The binder covers a largely helical surface of 4-carboxymuconolactone decarboxylase from Actinomycetota, where aromatic and aliphatic side chains lie among loops bearing charged residues. Every structure and binding effect described here is computed, and none has been measured.

Target sequence: MARIDVPEGEGLEAARMWQLAPHMGAGVHAVTDAVYVHSTLGIREREVMRMRIAQLNRCEVCMNTRARTAVDQGLTDAHYNSVQNYYDHPDFSPRERLAAEFGERFAIDHTAVDDELWSRLREHFSDSEILELTITAGVCVGLGRAFHVLDVERDFETLWSKEAAHPKGGVTL

Starting binder sequence: MKKLSDKEKGFLFVKLGNAMKEKKGQLTDDEIKEVIKELLPKFPDFTVDEIFDILFPPDYFDNYFNAIFYSVYYFKNN

A model of the two together, with the target as the first chain:
């Protein structure tokens, strides 16, 4: 249950809370529509990055979200639950691994996104794709931390494991 | 091409959110279509499949994501 008094009624708690700030809710929908619906990134690369950031944010709403097209392309719940193992995961492509690495670095310490990582990004992604990765990572960090801090309820059973919610490699923040 | 307004989409996603609460889980495509079918009298010029395809175009997120963010257009607080 959220830390703010969410109006009772129809819909999920995370949806009903926008009644307290509907102008911001509309803005958040517009930005999520831009980065998720109109993105030119491959959906598996985006989803692997998004989910890695969701794990680091400990956002239960975010971790319970699936992209329909990524699921149709074989990104199963098992894959979503294992994005923390991106660095040697046999079922992730080089682009997917690099997107997860970038998202992880961005979320933990964005000032550590250095020339070495950038050079690897440029080997696999266009300038347009790198811009989209970067903006999407910022949106994921901001919204995921907001949902975590507000303690927004997921409203149903989790799709993740405890191992997925505790990132491999020991983020101690 | 047939269109739904943002408010009509918001209404549909709020109702899908109610079904997710009852199930305690995300809906399958068939479960989504069953919810749409129950609401179809409010959309007499549409079929279930037409509404489904408008709500879930290619490269769109699942029903949980949209039940959170699109629902803002249903609520008339501003």
């Amino acid at each position: 249950m959220a830390r703010i008094d969410v109006p009772e009624g129809e819909g999920l708690e995370a949806a009903r809370m926008w009644q307290l700030a509907p102008h911001m809710g509309a803005g958040v929908h517009a930005v999520t529509d831009a980065v998720y619906v109109h993105s030119t990134l491959g959906i598996r690369e985006r989803e692997v990055m998004r989910m890695r950031i969701a794990q680091l944010n400990r956002c239960e709403v975010c971790m319970n979200t699936r992209a329909r097209t990524a699921v149709d392309q074989g990104l199963t719940d098992a894959h979503y639950n294992s994005v923390q193992n991106y660095y040697d995961h046999p079922d992730f492509s080089p682009r997917e691994r690099l997107a997860a690495e970038f998202g992880e670095r961005f979320a933990i310490d964005h000032t550590a996104v250095d020339d070495e990582l950038w050079s690897r990004l440029r080997e696999h992604f266009s300038d347009s794709e790198i811009l989209e990765l970067t903006i999407t990572a910022g949106v994921c960090v901001g919204l995921g931390r907001a949902f975590h801090v507000l303690d927004v309820e997921r409203d149903f059973e989790t799709l993740w494991s405890k191992e997925a919610a505790h990132p491999k490699g020991g983020v101690t923040l | 091409m047939k269109k739904l307004s943002d408010k009509e989409k918001g209404f549909l996603f709020v109702k899908l959110g109610n079904a997710m609460k009852e199930k305690k889980g995300q809906l399958t495509d068939d479960e989504i279509k069953e919810v749409i079918k129950e609401l179809l009298p409010k959309f007499p010029d549409f079929t279930v499949d037409e509404i489904f395809d408008i709500l879930f175009p290619p490269d769109y997120f699942d029903n949980y994501f949209n039940a959170i963010f699109y629902s803002v257009y249903y609520f008339k607080n501003n």

The first round makes D59L in a binder loop, where Asp59 only grazes target Tyr36, Ile43, Arg46 and Thr69. The complex is predicted to form about as readily, so the starting design remains the running best. Leucine rests against target Thr69 and hydrogen-bonds to it through the backbone, to no evident benefit.

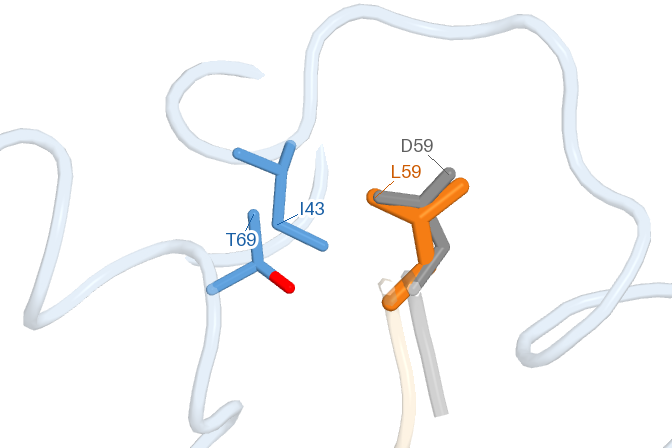
D59L near target Ile43 and Thr69, with the old side chain gray, the new one orange and target residues blue. In every panel, a dashed line is a polar contact in that particular model; the discussion ignores those that don't recur across predictions.

D29L replaces an aspartate in the binder's second helix that forms a salt bridge with target Arg68. It leaves the predicted hold on the target far looser. No reliable bound arrangement emerges, plausibly because leucine cannot balance the arginine's charge.

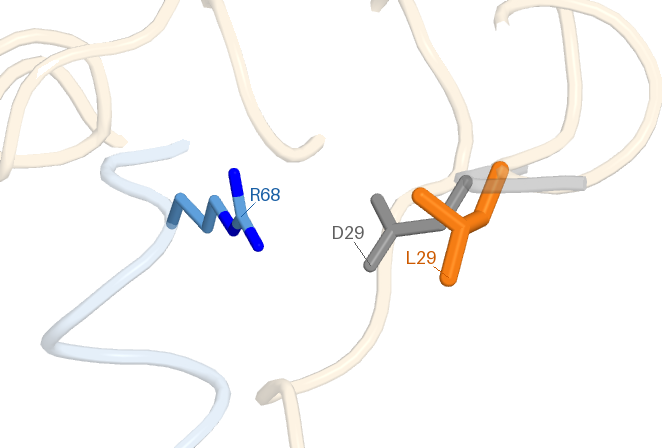
D29L beside target Arg68, with the variant overlaid on the earlier design's pose.

In the binder's fourth helix, Tyr70 lies against target His29. Should Y70F be made, recognition is expected to deteriorate sharply. The binder can no longer be placed with confidence. Only a hydroxyl is gone, so a polar group may matter here, although the original contact does not reveal why.

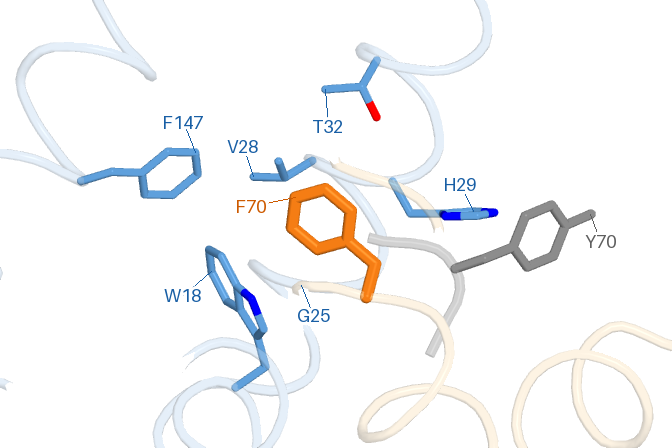
Y70F with target Trp18, Gly25, Val28, His29, Thr32 and Phe147.

Y64W/F69Y alters the same helix. Tyr64 meets target Leu12, Val61, Asn64 and Phe156, while Phe69 sits among target Trp18, Val28, His29 and Phe147. The modelled complex forms about as readily, and the pair is not kept. Trp64 trades the old partners for target Arg68, and Tyr69 keeps its neighbors while adding target Thr32. Either both mutations are tolerated or their effects cancel.

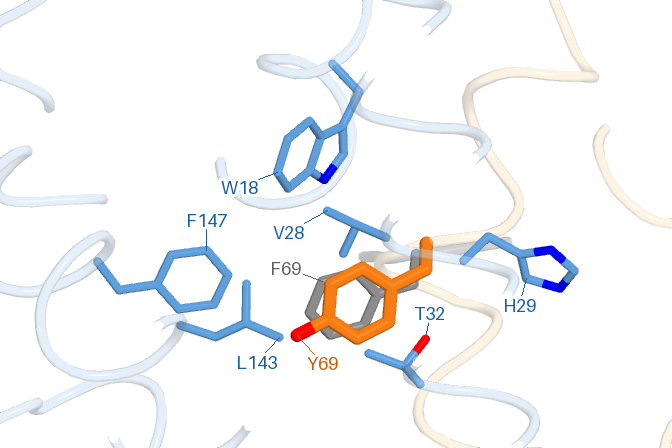
F69Y amid target Trp18, Val28, His29, Thr32, Leu143 and Phe147.

Farther along that helix, F75Y changes a ring resting on target Ala15, Arg16 and Gln19. The predicted hold is tighter, and this becomes the running best. Tyrosine preserves the packing and adds a hydrogen bond to the backbone of target Glu10, the likely source of the gain.

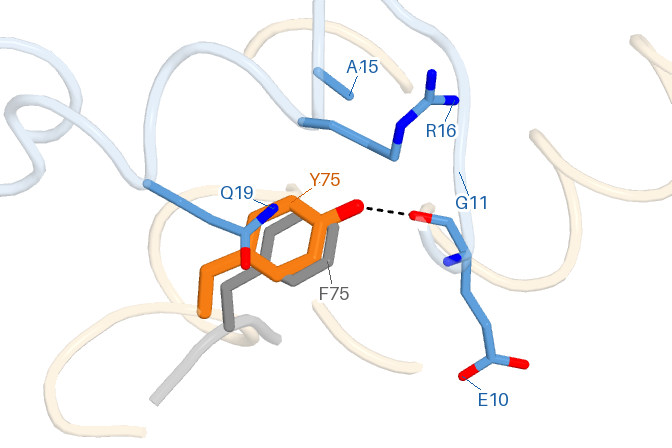
F75Y with target Glu10, Gly11, Ala15, Arg16 and Gln19.

K15H/D62N involves two charged binder residues. Lys15, in the first helix, pairs with target Glu10. Asp62, in a loop, contacts target Arg66 and Arg68 and hydrogen-bonds to the Arg66 backbone. Recognition is predicted to deteriorate. His15 hardly reaches Glu10, and Asn62 retains only packing against Arg66. Weaker charge pairing could explain this, but neither mutation can be singled out.

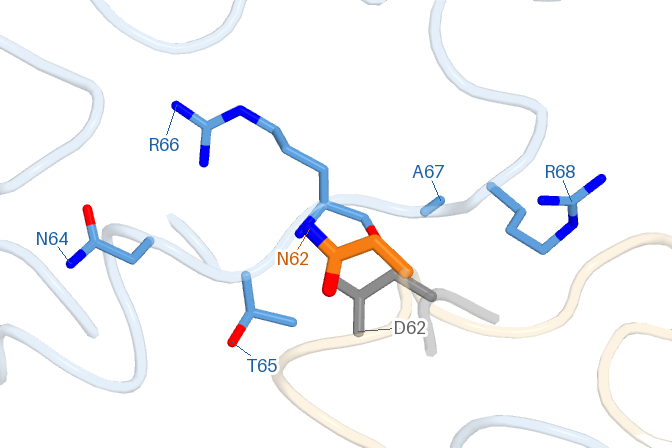
D62N beside target Asn64, Thr65, Arg66, Ala67 and Arg68.

Binder Tyr60, in the same loop, just brushes target Arg68 in the running best. Upon Y60F, the complex is expected to form less readily. Phenylalanine finds no lasting partner and the binder shifts, with its Phe56 losing target Arg68 and its Phe61 losing target Tyr36 and Arg50. The hydroxyl may help position the loop.

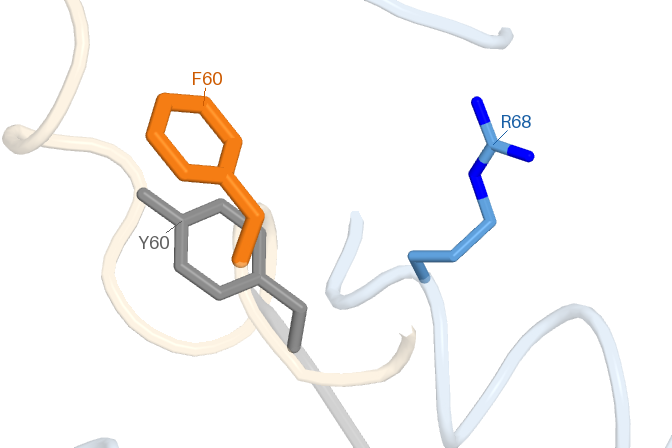
Y60F near target Arg68.

Next door, F61D replaces a ring nestled among target Tyr36, Arg46, Glu47, Arg50, Thr65 and Ala67. The computed hold is far looser, and no trustworthy placement is found. Despite the arginines, this pocket probably needs nonpolar bulk, and aspartate would also bring like charge toward target Glu47.

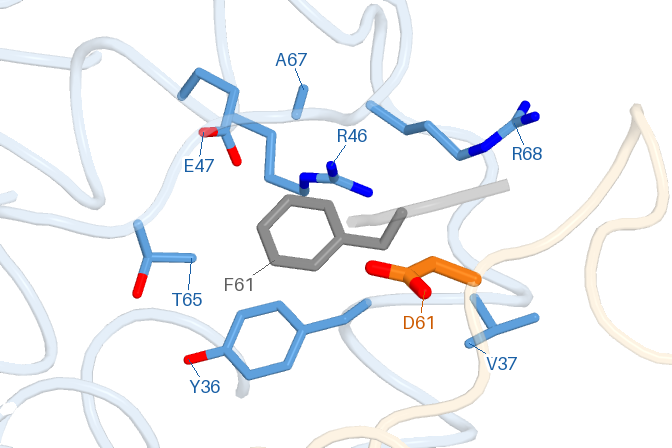
F61D, overlaid on the earlier design's pose, with target Tyr36, Val37, Arg46, Glu47, Thr65, Ala67 and Arg68.

K15E/G17P changes the binder's first helix, where Lys15 bridges to target Glu10 and Gly17 lightly touches target Leu12. Predicted recognition deteriorates greatly, with no convincing bound structure. Glutamate could repel Glu10 and proline could break the helix, so either or both may be responsible.

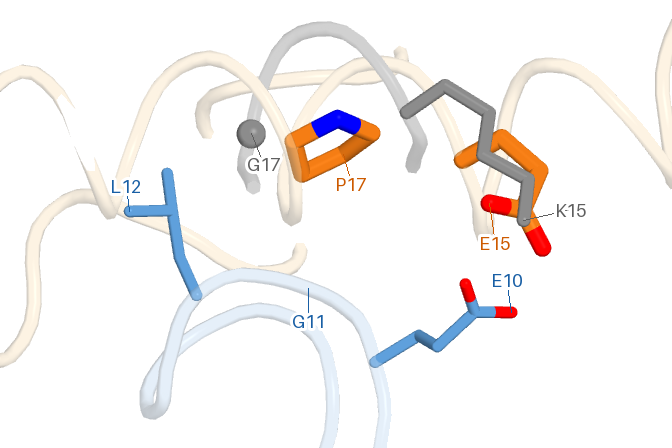
K15E/G17P, overlaid on the earlier design's pose, near target Glu10, Gly11 and Leu12.

Phe52, in the binder's third helix, makes only glancing contact with target Arg68. Upon F52L, the modelled complex forms less readily. Leucine has no stable target contact, and binder Phe56 also parts from Arg68. The larger ring may brace this part of the binder.

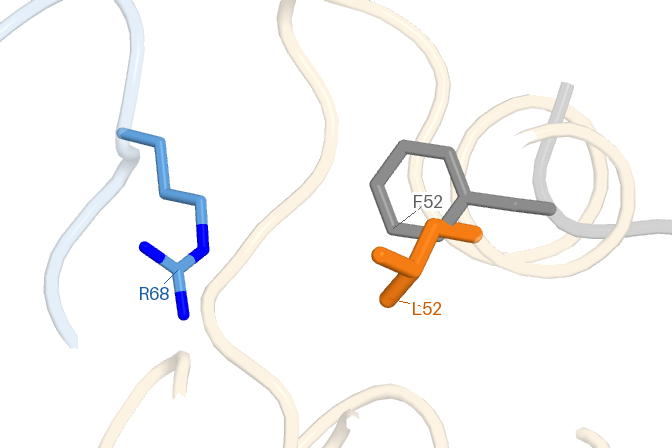
F52L near target Arg68.

V72W enlarges a residue of the fourth helix that fits against target Trp18, Pro22, Gly25 and Ala26. It leaves the predicted hold looser. Tryptophan reaches target His29 but gives up Pro22, suggesting that a large ring sits poorly against this stretch of target helix.

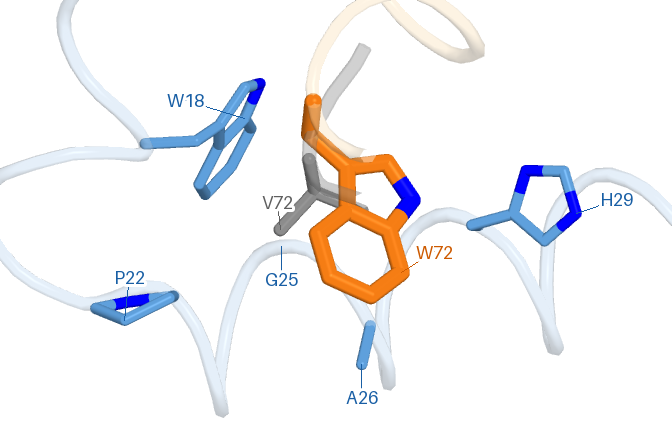
V72W with target Trp18, Pro22, Gly25, Ala26 and His29.

V72Y/Y73H changes that valine along with binder Tyr73, which both packs against and hydrogen-bonds to target His29. Recognition is expected to deteriorate. His73 keeps both interactions, whereas Tyr72 loses target Trp18 and Pro22. This fits a preference for a compact residue at 72, though the histidine may contribute.

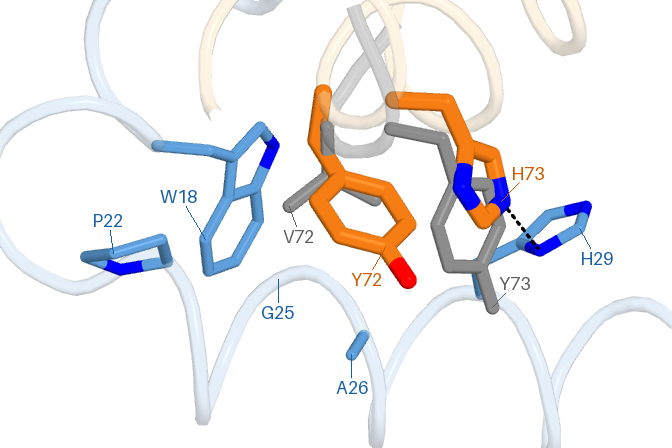
V72Y/Y73H with target Trp18, Pro22, Gly25, Ala26 and His29.

Gly10, in the binder's first helix, has no persistent contact with the target. Upon G10A, the complex is predicted to form about as readily, and the running best stands. Alanine is equally uninvolved, and the contacts gained and lost elsewhere seem to balance.

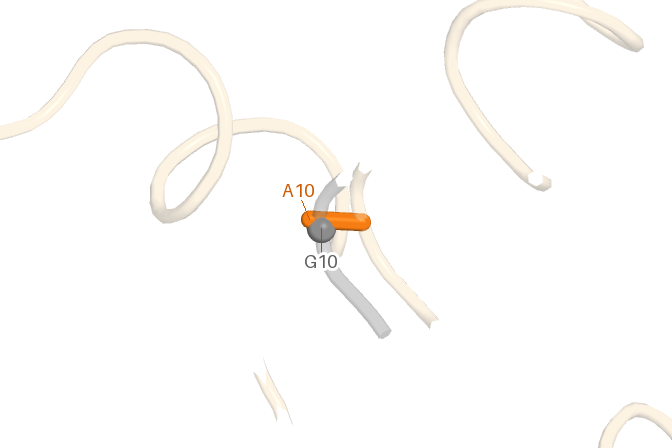
G10A, with no target residue near enough to be drawn.

Y70W returns to the binder tyrosine lying against target His29. The predicted hold is tighter, making this the running best. Tryptophan still packs on His29, and binder Gln26, Phe61 and Asp62 gain contacts with target Asn64, Arg66 and Thr65, respectively. Like tyrosine and unlike phenylalanine, it carries a polar group, and its broader ring may seat the helix better. No hydrogen bond from this position confirms that reading.

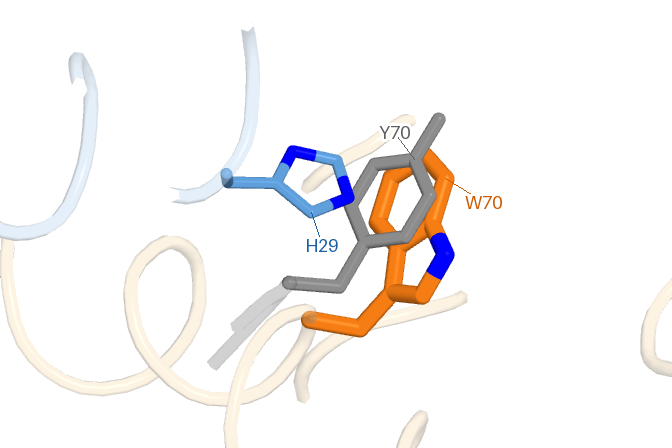
Y70W beside target His29.

In the running best, binder Tyr74 hydrogen-bonds to target Glu10 from the fourth helix. Should Y74L be made, recognition is predicted to deteriorate. Leucine makes no sustained contact, and binder Tyr75 loses its own bond to the Glu10 backbone. The two tyrosines probably secure that target loop together.

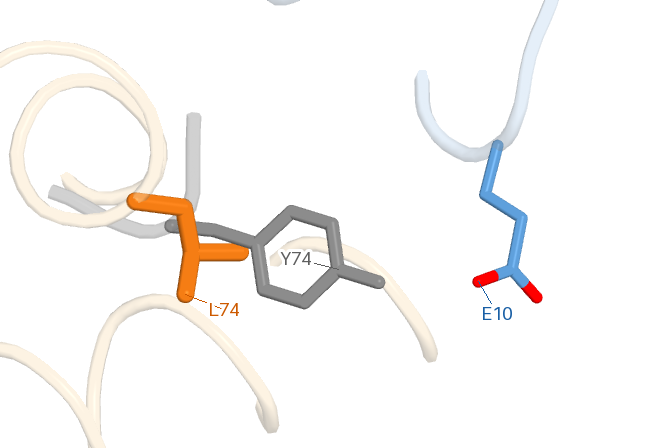
Y74L near target Glu10.

F61M/K76E changes the loop phenylalanine, now surrounded by target Tyr36, Arg46, Glu47, Arg50 and Thr65 through Ala67, and a fourth-helix lysine with no regular partner. The complex is predicted to form more readily, and both mutations are kept. Met61 touches only target Tyr36, Arg50 and Ala67, Glu76 remains free, and binder Lys24 and Ser71 gain contacts with target Asp155 and Ala15. Methionine, unlike aspartate, keeps the pocket's occupant nonpolar, but the credit cannot be divided between the mutations.

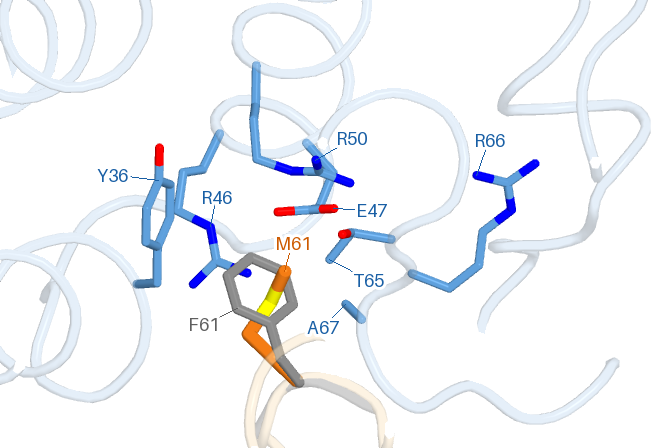
F61M with target Tyr36, Arg46, Glu47, Arg50, Thr65, Arg66 and Ala67.

The best design overall carries F61M/Y70W/F75Y/K76E. It is predicted to bind far better than the starting design, with a confidently modelled interface.

Final binder sequence: MKKLSDKEKGFLFVKLGNAMKEKKGQLTDDEIKEVIKELLPKFPDFTVDEIFDILFPPDYMDNYFNAIFWSVYYYENN

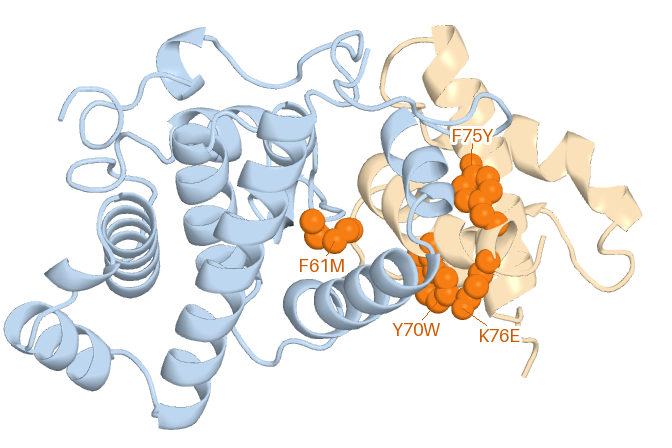
The whole final complex, with the target pale blue, the binder pale orange and side chains that differ from the start as orange spheres.

For this target, the predictions favor a binder whose fourth helix presents aromatic residues at 64, 65 and 69, tryptophan at 70 against target His29, and a compact valine at 72. Around target Glu10, they favor hydrogen-bonding tyrosines at binder positions 74 and 75 and, less certainly, lysine at 15. The target's arginine-bearing loop is best met by binder Asp29, Phe52, Tyr60 and probably Asp62, with a sizeable nonpolar side chain at 61 reaching target Tyr36 and Arg50. They disfavor removing the charge at 29, putting aspartate at 61, placing large rings at 72, stripping the hydroxyl from 60 or 70, and combining glutamate at 15 with proline at 17.